Changing a minibinder against a PASTA domain-containing protein from Massilia

The starting design is a 79-residue minibinder that lays a strand alongside one of the target's strands, reaches out with a long loop and rests a helix against the target's helices. Everything said here about structures and binding is computed, not measured.

Target sequence: MLQPEQVIEARVSVEKLAPYLKQVDAAASGTFNAAKGVPATGGFLVVAIRPGQQSKFWLDFNPPLPPAVASGLIAAAQGVQPPPVNGGTVVLAMKYGVAGGKVPAGPIPSPAEWATVAKAAGKPLEIGDLVDRIWK

Starting design: GVNITMELNLAPDPAGGRYTPGARAEAERYRRRFPLSSRYARLLVEEVYPTPADLDRIPEDTEEGREVLRYLRRRLARR

Computed backbone of the complex, before any changes:
């Protein structure tokens, strides 16, 4: 988990989070199945959810998804209504293997935007705080 | 269709949820492989993968995926 379980549990219940993630997975799977020429790849679909039923996504696939697939994936995932969240931002990742590609071994995604913001801060950031700096 | 595997990123972050540049490069230093160490994580996988067909989506070539599959298969077999 990208945040301590206690942080996530305090902000959203499993009963609300699980159906949301299942719908996001369905949207992602639908995108991959509808796409033409998706190469063997693997990576992270990263989601942030916050109060007001808002969501934002990042991708970290290696090799990268084709731009049209990446854009379609983000659009489809953002079309899923996120659950109510209280007290702060929740950040989660789902790992994918597509067309025979491998799921990433490690637990930590590194979208390019995250590295840029973390370097500018000059110190380690709690991932919710990092996202809050990016997602205005 | 295309073959799609999906694994929830459940293993505890050794940095306690703090992000640093290069954190990915240190993934090999990550020693904890307890994706189902908590009740919250167990409930989450049960709700995300409720059916036998969902289990086909879990990667079998990762230690985490094999642990989750073992757990869910035992749950389905308990009747």

The binder's strand, I4 to E7, pairs with target K95 and G97. In the loop, binder Y19 lies among target I108, W114, A118, I127 and L130. The binder's second helix, including Y40, L44 and V48, covers the target from I8 to K22. Each mutant is made from the incumbent, the best design so far, and compared with it. All changes are in the binder.

What does S37T do? The predicted effect is strongly negative, and the mutant has no reliable placement on the target. Binder S37 makes no consistent target contact, so the contacts do not explain this. Threonine's branched side chain may disturb the loop leading into the second helix.

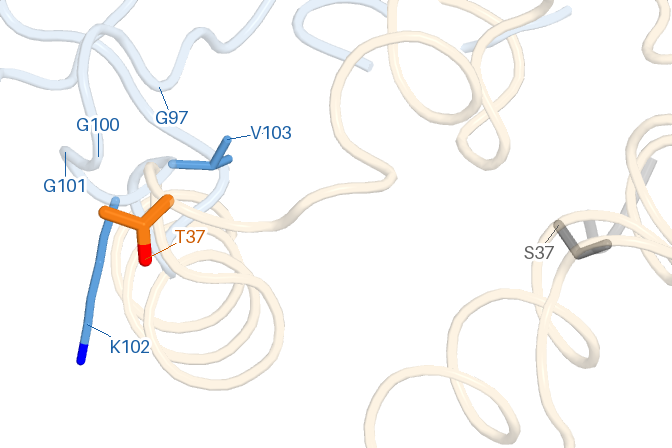
S37T, laid onto the earlier design's pose near target G100, K102 and V103, with the old side chain gray, the new one orange and target residues blue. Here and below, any dashes link polar atoms that lie close in one sampled model; some don't hold up in repeat predictions, and the text doesn't count them.

How does M6P fare? It has a large negative predicted effect, leaving no trustworthy binding arrangement. Binder M6 sits in the paired strand, against target D25, M94 and Y96. Proline lacks both methionine's reach and a backbone NH, so it probably disrupts the strand as well as its packing.

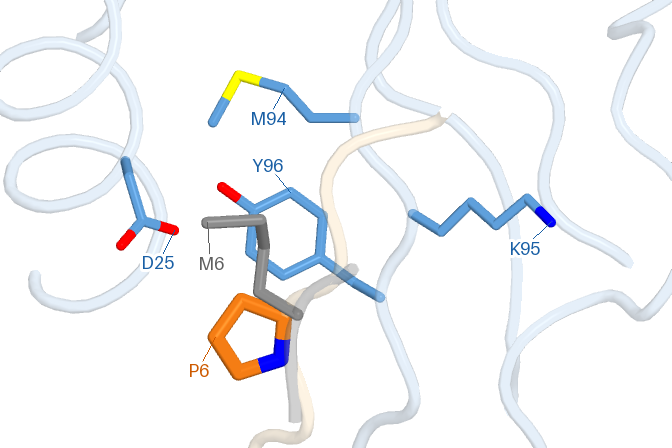
M6P beside target D25, M94, K95 and Y96.

What happens with V48E? The predicted effect is sharply negative, and the binder's position becomes uncertain. Binder V48, in the second helix, rests on target A18 and hydrogen-bonds through its backbone to target K22. Glutamate probably puts a charge where a snug nonpolar contact is needed.

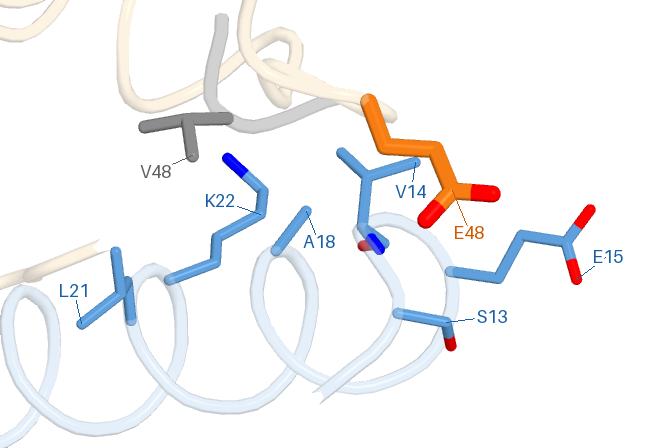
V48E, laid onto the earlier design's pose near target E15, A18, L21 and K22.

What about E47R? The predicted effect is positive, and this mutant becomes the incumbent. On the second helix, glutamate lies against target A18. Arginine keeps that contact, reaches target V14 and forms a salt bridge with target E15. Offering a positive charge to this acidic neighbor likely outweighs small losses elsewhere, including binder Y19's hydrogen bond to target S110.

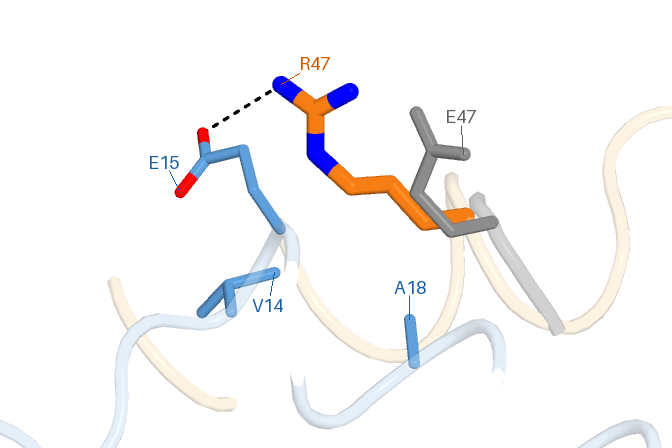
E47R with target V14, E15 and A18.

What comes of Y19F/A41V? Together they have a negative predicted effect. Binder F19 keeps tyrosine's packing and adds target S110 and A115, while V41, in the second helix, only grazes target M1 and E5. Binder L10 and D13 lose backbone hydrogen bonds to target M1, which may be the cost, but neither change can be singled out.

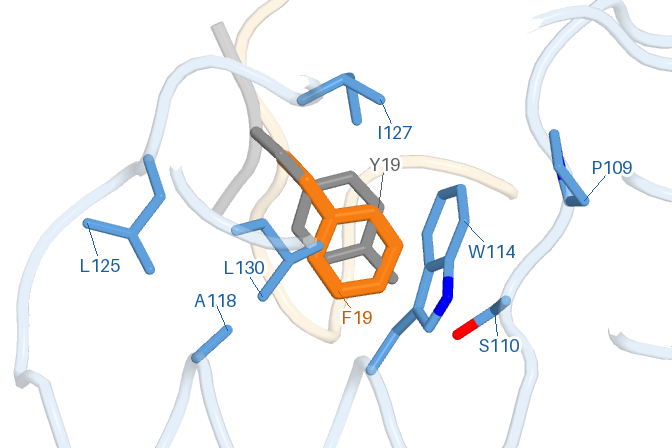
Y19F among target S110, W114, A118, I127 and L130.

How does E7N/P12N/G16A/T51D compare? The predicted effect is negative. Binder N7 preserves the strand's backbone pairing but gives up glutamate's salt bridge with target K95 and its packing on target K95 and V103. The other changes lie in loops with little or no target contact. The shorter, uncharged side chain at 7 is a plausible cause, though replacing proline and glycine could also reshape the long loop.

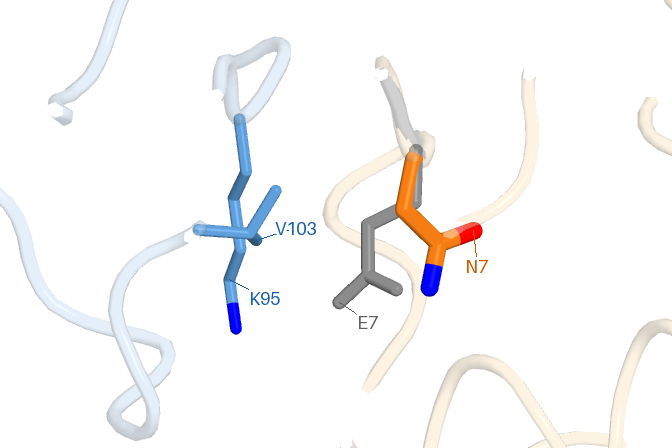
E7N beside target K95 and V103.

What does N3Y/R18K do? The predicted effect is neutral, so the incumbent stays. Near the binder's N-terminus, Y3 makes the same backbone bond to target A99 as asparagine, a contact that needs no particular side chain. In the long loop, K18 settles onto target P124 and L125, which arginine only brushes, without a net gain.

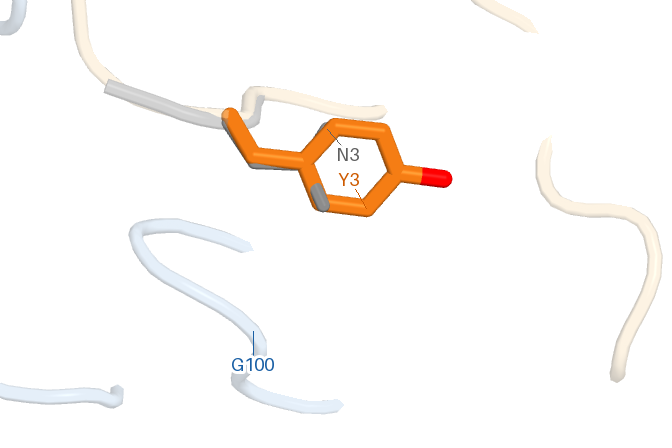
N3Y near target G100.

What follows from Y19V? The predicted effect is negative by a wide margin. Binder Y19 fills the pocket formed by target I108, W114, A118, I127 and L130 and bonds to the backbone of target L125. Valine merely skims target A118, and binder P21 also loses its hold on target A118 and K119. A large side chain here appears to anchor the loop.

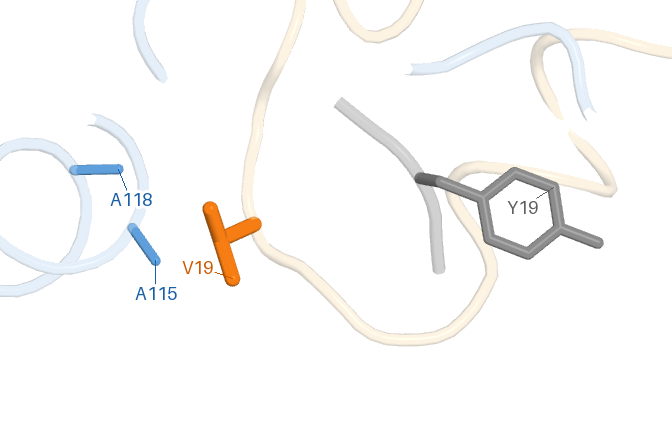
Y19V near target A115 and A118, with the old binder laid onto the new pose.

How does Y40K turn out? Its predicted effect is negative. Binder Y40 spreads across target E5, I8, E9, S13, V14 and L17 and hydrogen-bonds to the backbone of target V12. Lysine retains only target E9 and V14. Despite the nearby acids, this site seems to value nonpolar coverage over a positive charge.

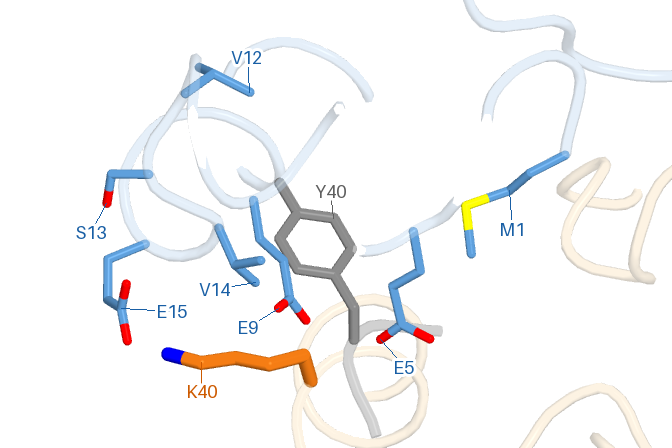
Y40K near target E5, E9, V12 and V14.

And Y40S/A41F? The pair gives a negative predicted effect. Binder S40 hydrogen-bonds to target E9 but abandons the rest of tyrosine's patch. Binder F41 presses on target M1 and E5, where alanine hardly reaches. Bulk at 41 apparently fails to replace coverage at 40, although their separate effects are unknown.

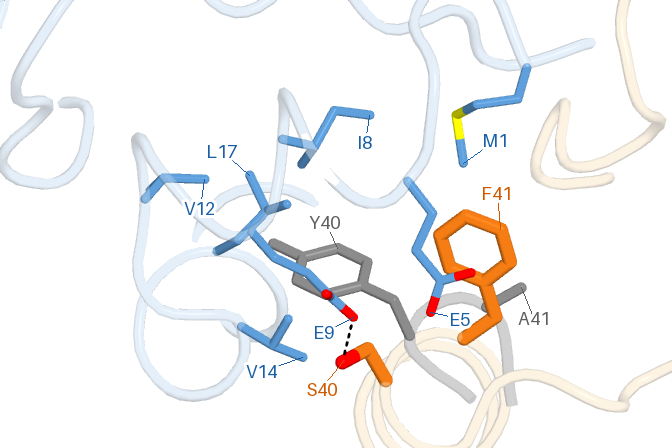
Y40S/A41F near target M1, E5, I8, E9 and V14.

What happens with V2Q/A11Y/Y19I/R39H? The predicted effect is negative. Binder Q2 loses valine's packing on target F32, N33 and A99. Binder Y11 gains target P107 but loses a backbone bond to target M1. Binder I19 keeps its backbone bond to target L125 yet packs only against target I127, and H39 drops arginine's faint contact with target E5 and E9. The underfilled pocket recalls Y19V, but the blame cannot be divided.

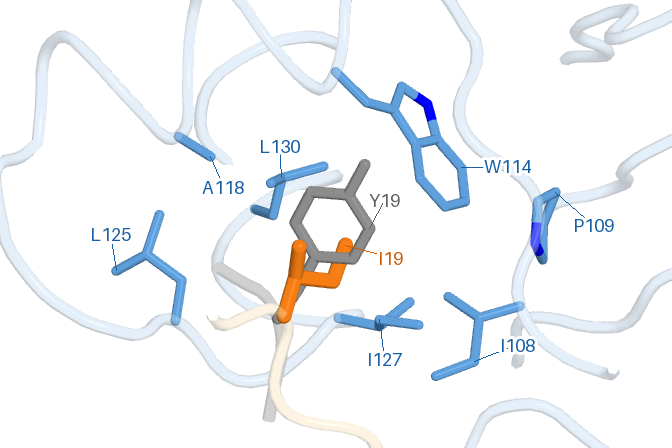
Y19I among target I108, W114, L125, I127 and L130.

What is the result of D13N/R18L/Y40L/L43R? The predicted effect is positive, making this the new incumbent. In the long loop, binder N13 adds packing and a hydrogen bond with target L2, and L18 lies firmly along target P124, L125 and E126. Binder L40 gives up target V12, S13 and L17 but covers target M1, E5, I8, E9 and V14, suggesting that a ring is dispensable here. Binder R43 keeps leucine's contact with target V14 and adds salt bridges to target E9 and E15. Nonpolar cover flanked by complementary charge fits this surface, though no single change can claim the gain.

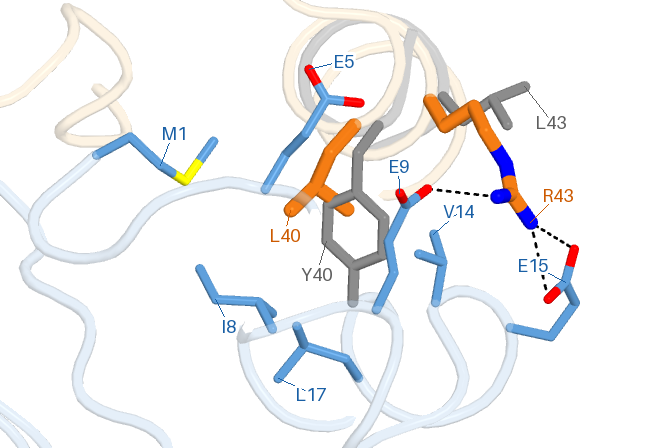
Y40L/L43R with target M1, E5, I8, E9, V14 and E15.

How does M6Q/E64K fare? The predicted effect is negligible, and the incumbent remains. Binder Q6 still meets target D25 and Y96 but leaves target M94. In the fourth helix, K64 loses glutamate's salt bridge to target K95. Binder L8 now touches target M94 and binder Y30 bonds to target K95, perhaps compensating. Unlike proline, glutamine at 6 also suits a strand.

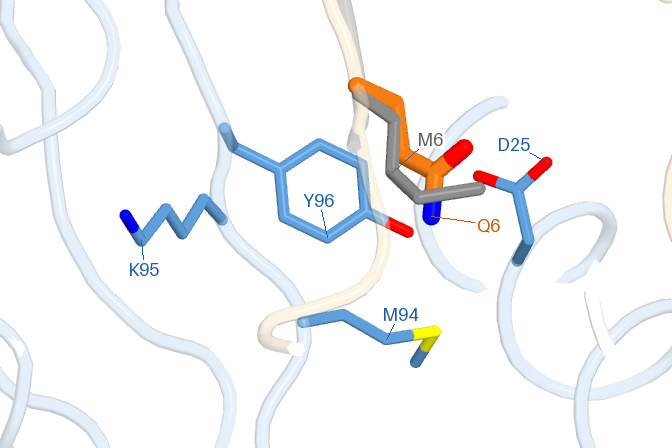
M6Q beside target D25, M94, K95 and Y96.

What does L44F do? It has a negative predicted effect. In the second helix, leucine sits against target L17 and A18. Phenylalanine keeps target L17 but trades A18 for M1 and V14, and binder R47 also loses target A18. The ring may be too bulky for the helix to seat closely.

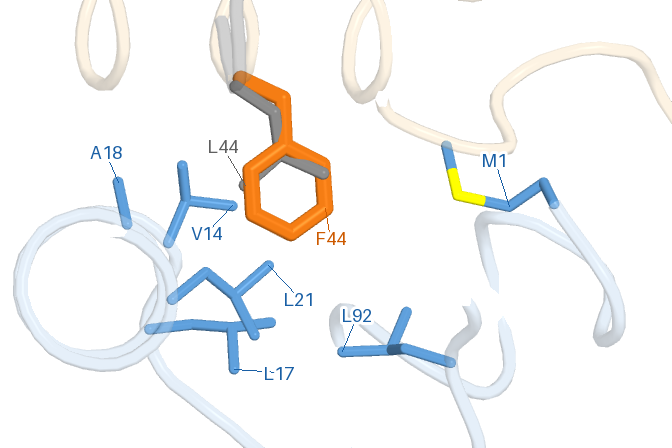
L44F among target M1, V14, L17, A18 and L21.

What about T20S/Y49F? The predicted effect is positive, and both changes are carried forward. In the long loop, binder S20 touches target P124 just as threonine does. Position 49, just past the second helix, has no lasting target contact with either ring. Binder E7 gains packing on target V103 while binder Y19 loses a hydrogen bond to target S110. These shifts do not clearly explain the improvement.

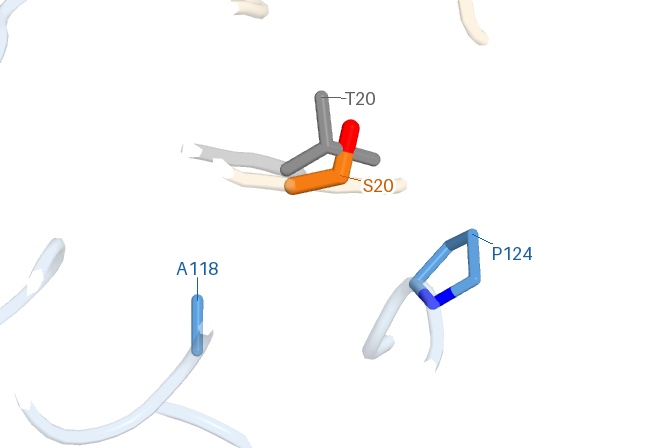
T20S near target A118 and P124.

What comes of L76R? The predicted effect is neutral, and the change is not kept. Neither side chain engages the target from this spot in the binder's fourth helix, which probably explains the indifference.

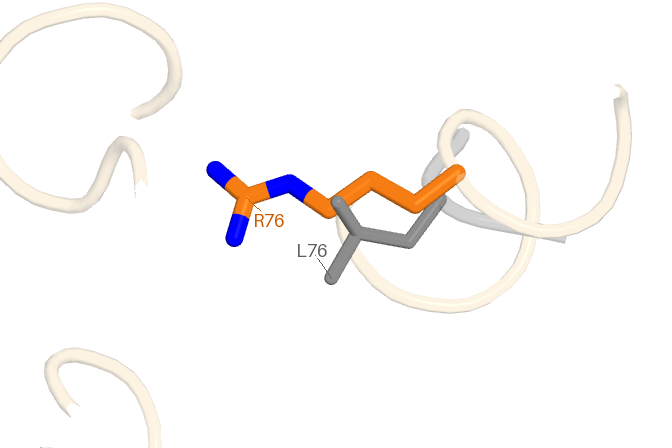
L76R, with no target residue close enough to be drawn.

How does E28A compare? Its predicted effect is essentially nil, so the incumbent stands. In the binder's first helix, neither glutamate nor alanine holds a target contact, so removing the charge appears to cost nothing.

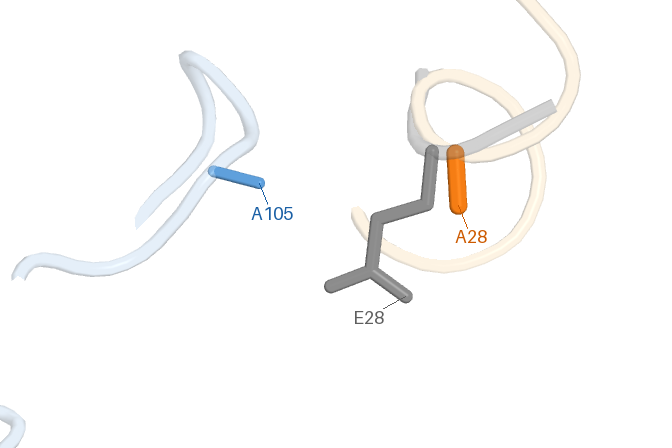
E28A near target A105.

The best design overall is the T20S/Y49F mutant, which carries D13N/R18L/T20S/Y40L/L43R/E47R/Y49F relative to the start. It is predicted to be far better than the starting design, with a confidently modelled interface.

Final design: GVNITMELNLAPNPAGGLYSPGARAEAERYRRRFPLSSRLARRLVERVFPTPADLDRIPEDTEEGREVLRYLRRRLARR

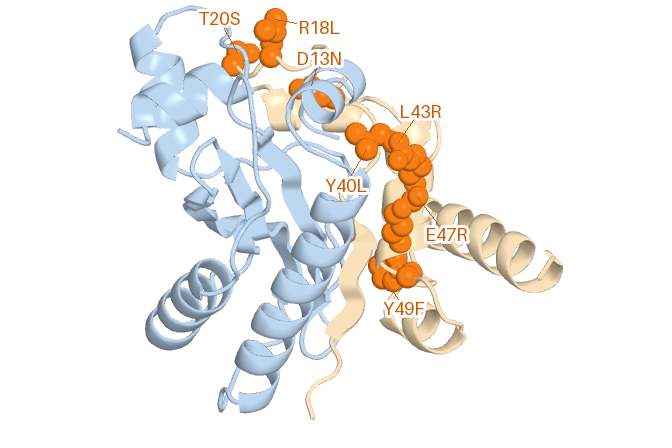
The whole final complex, with the target pale blue, the binder pale orange and side chains that differ from the start as orange spheres.

The predictions favor a binder that pairs an unbroken strand with target K95 and G97, with methionine or possibly glutamine at binder position 6, and keeps its loop bonded to the backbone of target M1. They favor a large aromatic at binder 19, best supported as tyrosine, in the pocket by target W114. Along the second helix, they favor substantial nonpolar side chains at 40 and 44, leucine in the best design, and valine at 48. Arginine suits binder 47, facing target E15, and accompanies a gain at 43, facing target E9 and E15. They disfavor proline at binder 6, smaller branched residues at 19, lysine or serine at 40, phenylalanine at 44, glutamate at 48 and threonine at 37, a reminder that a position without target contacts can still matter.